User: What is the target?

Model: It is steroid receptor RNA activator 1 from the Komodo dragon, Varanus komodoensis, possibly just one domain of it.

User: Here is the target sequence: AGPPPLPAHTASWPSRRPGASPGADVAEPLGPDAEEACEAEDVLSTLGATLEACRGRAQKQVCDEISKRLAMLQQMWVQGNLSAPVRRGMGILTQELEAQRWESADEIHRSLMVDHVAEVSQWMVGIKRLIAEAKDLHAGDLPAEDPGQQ

And the starting minibinder, 69 residues long: MSRRRRRRRRRLLRRIARIVLIIFDVLEDYVRRRIRRGGGNPRLIRLLEELEKLEEKVINILVRLLRAA

This is the structural model for those sequences.
Amino acid sequence: AGPPPLPAHTASWPSRRPGASPGADVAEPLGPDAEEACEAEDVLSTLGATLEACRGRAQKQVCDEISKRLAMLQQMWVQGNLSAPVRRGMGILTQELEAQRWESADEIHRSLMVDHVAEVSQWMVGIKRLIAEAKDLHAGDLPAEDPGQQ
Amino acid sequence: MSRRRRRRRRRLLRRIARIVLIIFDVLEDYVRRRIRRGGGNPRLIRLLEELEKLEEKVINILVRLLRAA
């Protein structure tokens, strides 16, 4: 894998990762807020990379709408307005996106919607659309093995 | 209204919400496949946008109903 290019410089996202200090001098006790920020950065980075991959094919209007919904997610995450189950669910959802398991990601999106609708509904529609666009992007790349041709 | 009836109503509403979400998923997937096969027909693209807007409105109604239950 290539080195992570300085994603902190792409920072319309509120993430700064302190670099590793040579000499292991300071282990700042970051506490729960720093752990939540690391979770948010991982999730938002995957969603953003997925969106950027879609921009070459998806309509501009679609990508702009998804971007607005991701900004809503980011805002709620930074404000501490997402419960632990929702944050964990989004972590799993983005792992499924990275693995290109689109149906599994959709199942997680629906579970979060049903179980946490008040918390997620404003931005989850963007996640749903992003999954659909990523699925369409990859549908022509390889012969898909459809497990249920029935 | 008894507590058992309220729990049953809330469970029913959650089940309805799941079915509604699945229906929208199926319809939107069908329309997206038609858009892909048809080379980006603008009428189908607008239809998809309207389905997504309707879905958002329905979800907001379900949120209010679930909070009231």
């Amino acid at each position: 894998a290539g080195p992570p290019p300085l994603p902190a410089h792409t920072a319309s996202w509120p993430s700064r990762r302190p670099g590793a200090s040579p000499g292991a001098d300071v282990a700042e006790p970051l506490g729960p807020d720093a752990e939540e920020a690391c979770e948010a950065e991982d999730v938002l980075s995957t969603l953003g990379a997925t969106l950027e991959a879609c921009r070459g094919r998806a309509q501009k209007q679609v990508c702009d709408e998804i971007s607005k919904r991701l900004a809503m997610l980011q805002q709620m995450w930074v404000q501490g307005n997402l419960s632990a189950p929702v944050r964990r669910g989004m972590g799993i959802l983005t792992q499924e996106l990275e693995a290109q398991r689109w149906e599994s990601a959709d199942e997680i999106h629906r579970s979060l919607m049903v179980d946490h609708v008040a918390e997620v509904s404003q931005w989850m529609v963007g996640i749903k659309r992003l999954i659909a666009e990523a699925k369409d992007l990859h549908a022509g790349d390889l012969p898909a093995e459809d497990p249920g041709q029935q | 209204m008894s507590r058992r009836r309220r729990r049953r109503r809330r469970r029913l509403l959650r089940r309805i919400a799941r079915i509604v979400l699945i229906i929208f998923d199926v319809l939107e997937d069908y329309v997206r496949r038609r858009i892909r096969r048809g080379g980006g027909n603008p009428r189908l693209i607008r239809l998809l946008e309207e389905l997504e807007k309707l879905e958002e409105k329905v979800i907001n109604i379900l949120v209010r109903l679930l909070r009231a239950a």

Where does it sit?

Model: Two binder helices lie against a mostly helical target surface, with hydrophobic M113 and V117 amid charged R110, K128, R129 and D136. All structures here are computed, and every binding change comes from a structure prediction model's assessment of the interface rather than from measurement.

User: Binder I45, in helix 2, grazes target Q59. How does I45Q rate for predicted binding?

Model: Highly beneficial, most likely, and it becomes the parent, the design that further mutations build on. Q45 still only grazes Q59. Elsewhere, binder D29 gains a salt bridge to target K135, while binder R14 loses its bridge to D115. A polar residue may suit this peripheral spot, though the contacts hardly explain so large a gain.

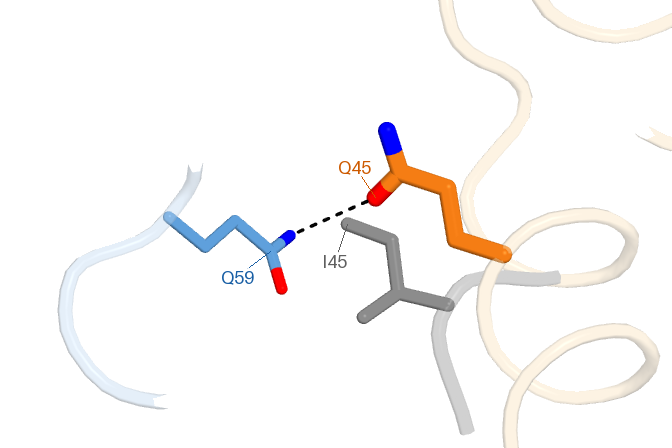
I45Q beside target Q59, with the old side chain gray, the new one orange and target residues blue. These views use one predicted model apiece and draw its polar contacts as dashes; some don't hold up in repeat predictions, and the text doesn't count them.

User: Binder R18 brushes target V114, and binder I59 rests against M113. Could R18A+I59V give a tighter hold?

Model: No, the predicted hold is looser. A18 nestles against V114 and V59 still meets M113. Smaller side chains may fill the interface less well, but either mutation could be responsible.

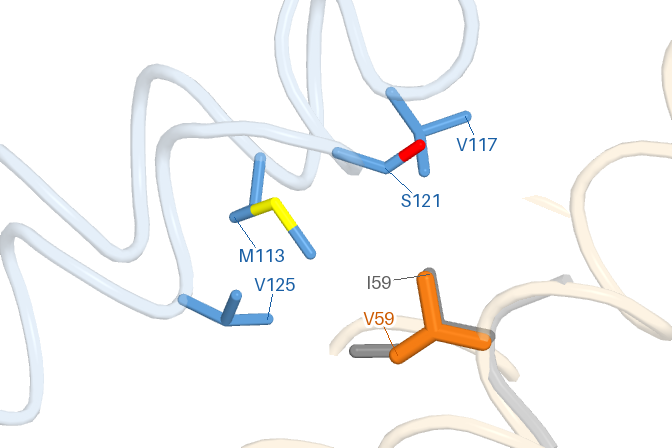
I59V with target M113, V117, S121 and V125.

User: Binder E56 forms a salt bridge with target R69. Does E56F compromise predicted binding?

Model: Yes, severely. F56 only skims target S121, and binder R32 loses a bridge to E133. The aromatic ring probably finds too little to bury itself against in these polar surroundings.

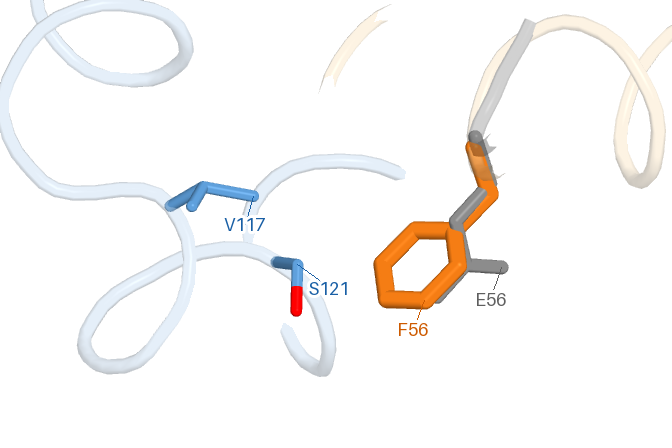
E56F near target V117 and S121, with the old binder overlaid on the new pose.

User: Binder K57 and L65 make no lasting target contact. Would K57A+L65M tighten or loosen the grip?

Model: Neither, the model suggests, so the parent stays. The replacements also remain clear of the target, which probably explains the indifference.

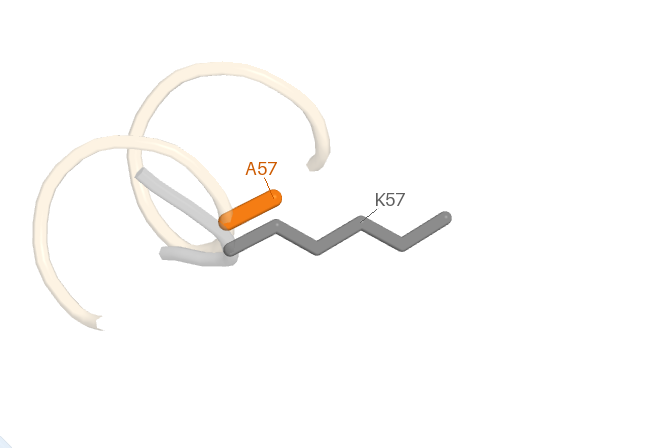
K57A, with no target residue near enough to draw.

User: Binder R36 pairs with target D136, and binder E56 with R69. Is R36D+E56K expected to enhance or reduce affinity?

Model: It is expected to reduce it sharply. D36 puts a negative charge beside D136, and K56 finds no stable partner. Both charge reversals plausibly hurt, though their shares are unknown.

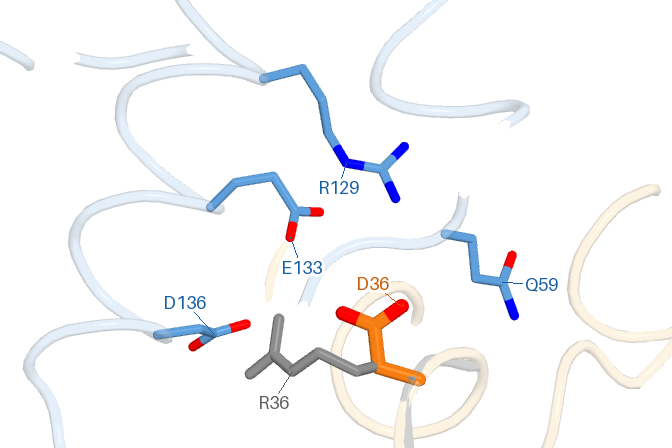
R36D with target Q59, R129, E133 and D136, the old binder overlaid on the new pose.

User: Binder E28 bridges to target K128, and binder R36 to D136. Does the E28F+R36I mutant bind less well than the parent?

Model: Yes, far less well in the prediction. The binder shifts, F28 is out of contact, I36 meets target Q59, and binder R32 also loses D136. Hydrophobic residues probably cannot replace the charge pairing that positions helix 1.

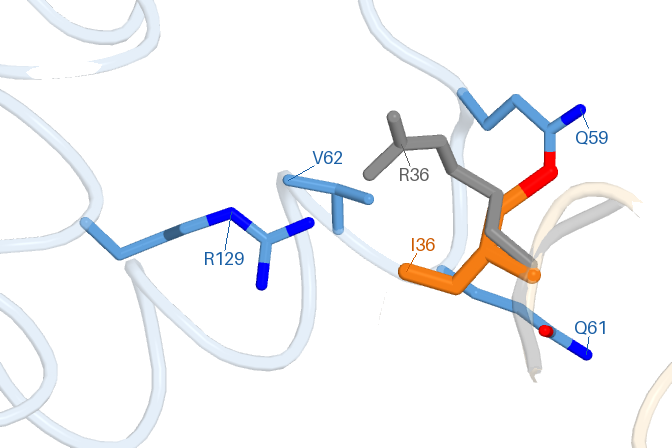
R36I with target Q59, Q61, V62 and R129, the old binder overlaid on the new pose.

User: Binder L21 lies against target M113, and binder R37 just reaches E145. How does L21Y+R37K rate?

Model: Harmful, the model predicts. Y21 hydrogen-bonds to target H109 and touches R110, M113 and K128, while K37 has no regular partner. The added contacts do not explain the decline; tyrosine may be too bulky, but its effect is not isolated.

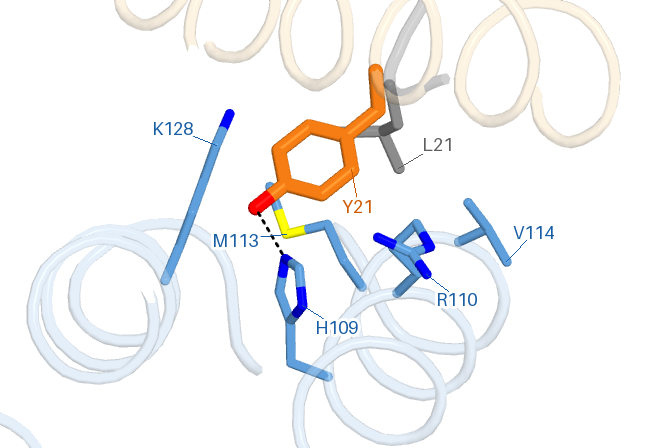
L21Y among target H109, R110, M113, V114 and K128.

User: Binder E52 lies against target R129 in a salt bridge, and binder E56 pairs with R69. Could E52Q+E56Q give a tighter hold?

Model: Yes, a tighter hold is predicted, and this mutant becomes the parent. Q52 lightly touches R129, and Q56 brushes target V125. The contacts do not explain a gain that comes with lost salt bridges. Glutamine at least preserves size and polarity, which may be why it is tolerated at 56 where phenylalanine is not.

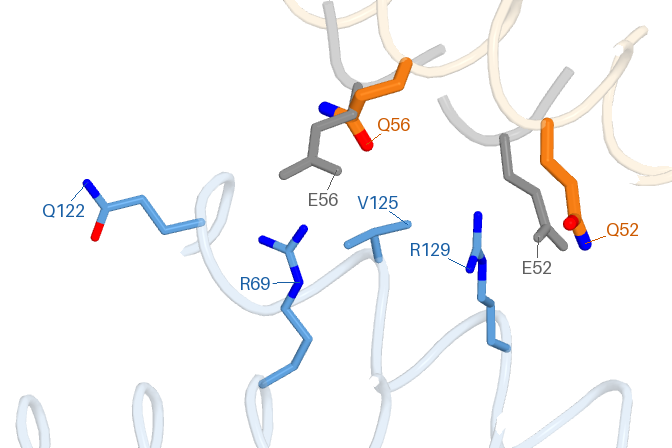
E52Q+E56Q with target R69, Q122, V125 and R129.

User: Binder Q45 grazes target Q59. Does Q45K compromise predicted binding?

Model: No, it roughly matches the parent, which keeps Q45. K45 has no persistent contact, and binder R67 leaves target A118. This suggests that polarity matters more at 45 than touching Q59 does.

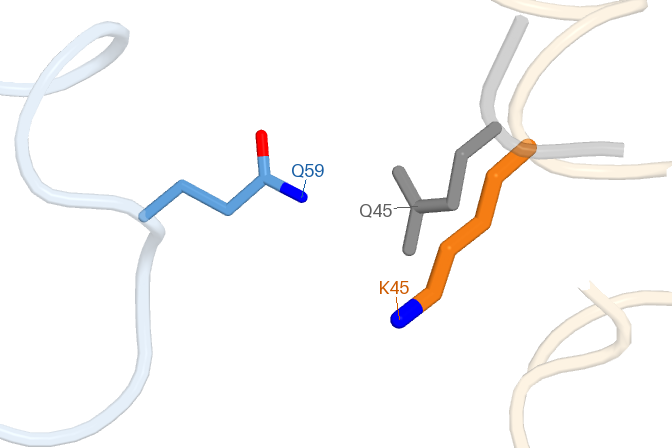
Q45K near target Q59.

User: Binder R36 pairs with target D136 and leans on A139, while binder R37 now has no steady partner. Would R36N+R37A tighten or loosen the grip?

Model: Loosen it greatly, by prediction. N36 hydrogen-bonds to D136, and A37 stays out of contact. A short, neutral amide is probably a poor substitute for arginine's reach and charge, although R37A may contribute.

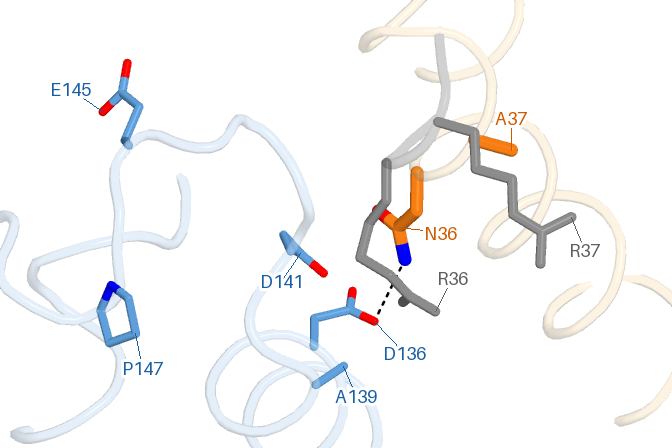
R36N+R37A with target D136, A139, D141, E145 and P147.

User: Binder R18 hydrogen-bonds to target S111. Binder R32 covers A132 and bridges to E133 and D136. Is R18M+R32F expected to enhance or reduce affinity?

Model: It is expected to reduce it. The binder repositions, with M18 against target R110, S111 and V114, and F32 against E133 and D136. Binder L21 loses M113. A ring cannot balance those acidic side chains, a likely cost, though R18M is not tested separately.

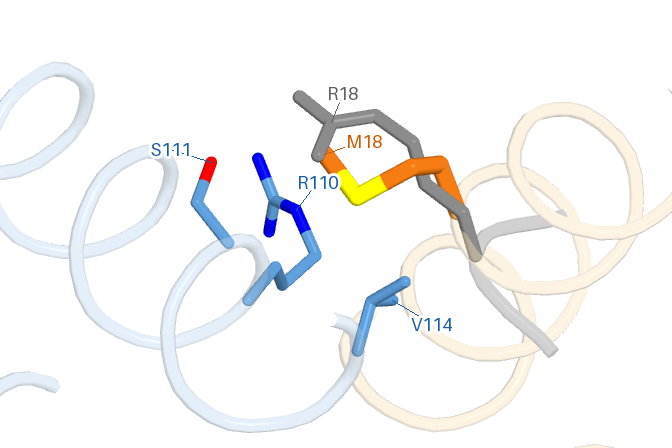
R18M with target R110, S111 and V114.

User: Binder L21 sits against target R110 and M113, and binder V63 against V117. Does L21D+V63Y bind less well than the parent?

Model: Yes, the modelled binding is much weaker. D21 bridges to target R110 and K128 but gives up M113 and approaches negative D106, while binder E28 loses K128. Y63 spreads over M113, V117 and S121. Aspartate may compete for K128 and tyrosine may crowd the patch; either could hurt.

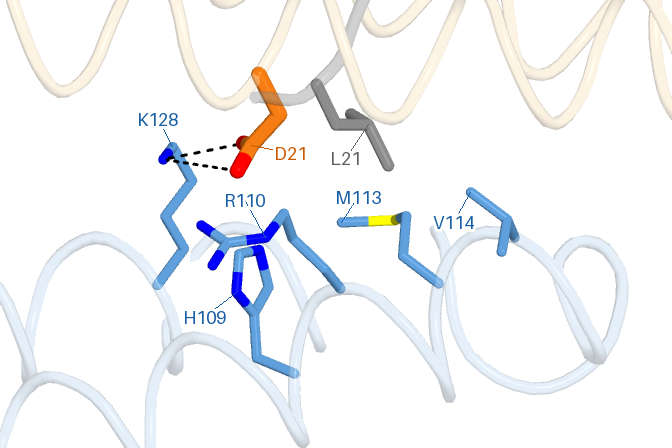
L21D among target H109, R110, M113, V114 and K128.

User: Binder E28 forms a salt bridge with target K128. How does E28Q rate?

Model: Very harmful, according to the prediction. Q28 keeps only a glancing contact with K128. This lone mutation preserves size while removing charge, so the charge is probably what matters.

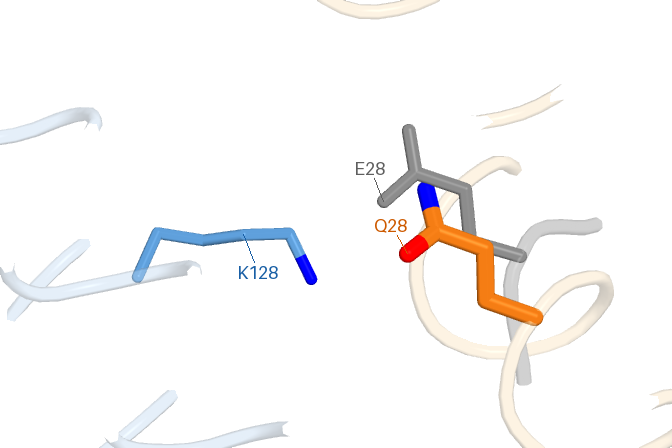
E28Q beside target K128.

User: Binder R32 engages target A132, E133 and D136, and binder E55 lies along K128 in a salt bridge. Could R32F+E55S give a tighter hold?

Model: No, a far looser one is predicted. The binding position changes, F32 meets target V62, R129 and E133, and S55 falls out of contact. Binder E28 also loses K128. Disrupting charge pairs on both helices probably unseats the binder.

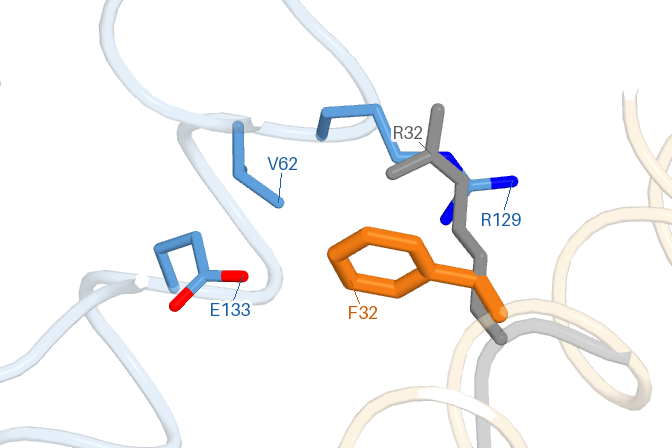
R32F with target V62, R129 and E133, the old binder overlaid on the new pose.

User: Binder R14 rests on target V114, and binder R36 engages D136 and A139. Does R14V+R36F compromise predicted binding?

Model: Yes, heavily. Neither new residue holds a contact, and as the binder moves, its L21 and I22 leave target R110. Every mutant replacing R36 fares much worse, which implicates that arginine, though each carries a second mutation.

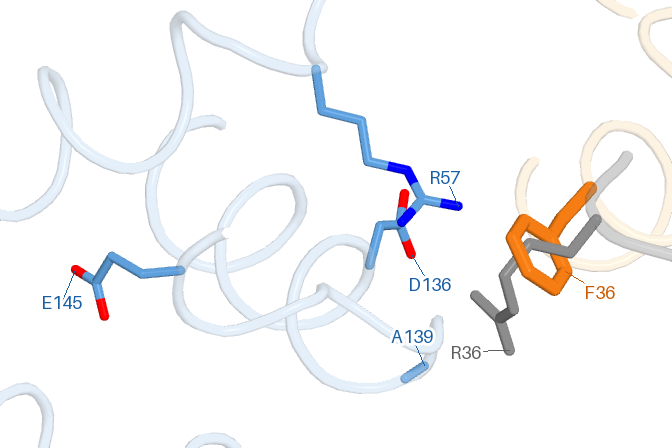
R36F with target R57, D136, A139 and E145.

User: Binder R32 lies over target A132 and pairs with E133 and D136. Would R32Q tighten or loosen the grip?

Model: Loosen it greatly, the model indicates. Q32 makes no stable contact, and binder L21 slips off target R110. This mutation isolates position 32: polarity alone seems insufficient, and the acidic patch probably needs a long, positive side chain.

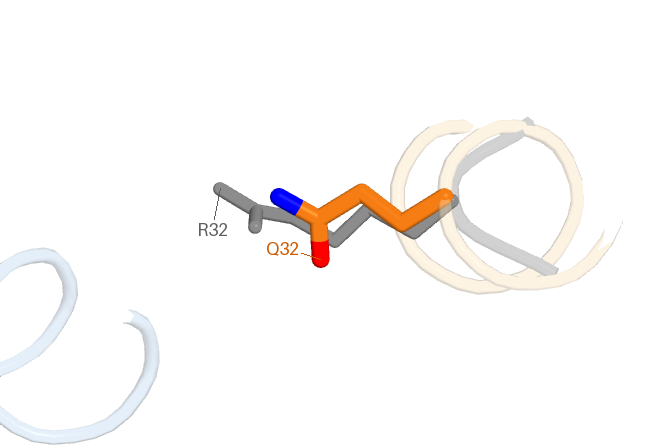
R32Q, with the old binder overlaid on the new pose and no target residue near enough to draw.

User: Binder A17 brushes target V114, and binder Q56 skims V125. Is A17L+Q56E expected to enhance or reduce affinity?

Model: It is expected to enhance it, and both mutations are kept. L17 settles against target M113, V114 and V117, while the restored E56 bridges to R69 and R129. Fuller hydrophobic coverage and charge pairing could both help, apparently outweighing losses such as binder D29's bridge to K135.

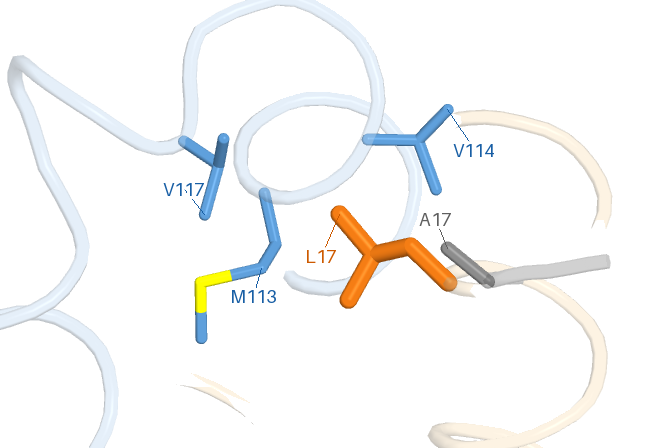
A17L with target M113, V114 and V117.

User: Which design is best overall?

Model: That last mutant, which is A17L+I45Q+E52Q relative to the start. Its predicted binding is far better than the starting design's, and its modelled interface is confident.

Its sequence is: MSRRRRRRRRRLLRRILRIVLIIFDVLEDYVRRRIRRGGGNPRLQRLLEELQKLEEKVINILVRLLRAA

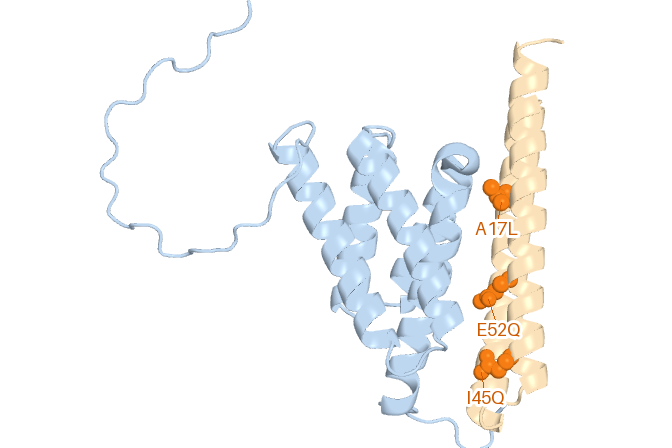
The final complex, with the target pale blue, the binder pale orange and side chains that differ from the start as orange spheres.

User: What does this target want from a binder?

Model: The predictions favor hydrophobic packing supported by well-placed charges. Binder L17, L21 and V63 cover the target's M113, V114 and V117 patch with aliphatic side chains.

The clearest charge requirements are negative binder E28 for target K128, and positive binder R32 for E133 and D136. Binder R36 also looks worth keeping, on evidence from paired mutations, although it is not among the final model's main contacts. Binder D25 pairs with target R110, E55 with K128, and E56 with R69 and R129. Glutamine is accommodated at binder 52 and 56, and peripheral 45 favors glutamine or lysine over isoleucine.

The predictions argue against neutralizing binder 28 or 32, replacing R36, or putting phenylalanine at 56. Mutants with tyrosine or aspartate at 21 also fare worse despite new contacts, so touching more of the target does not ensure better predicted binding.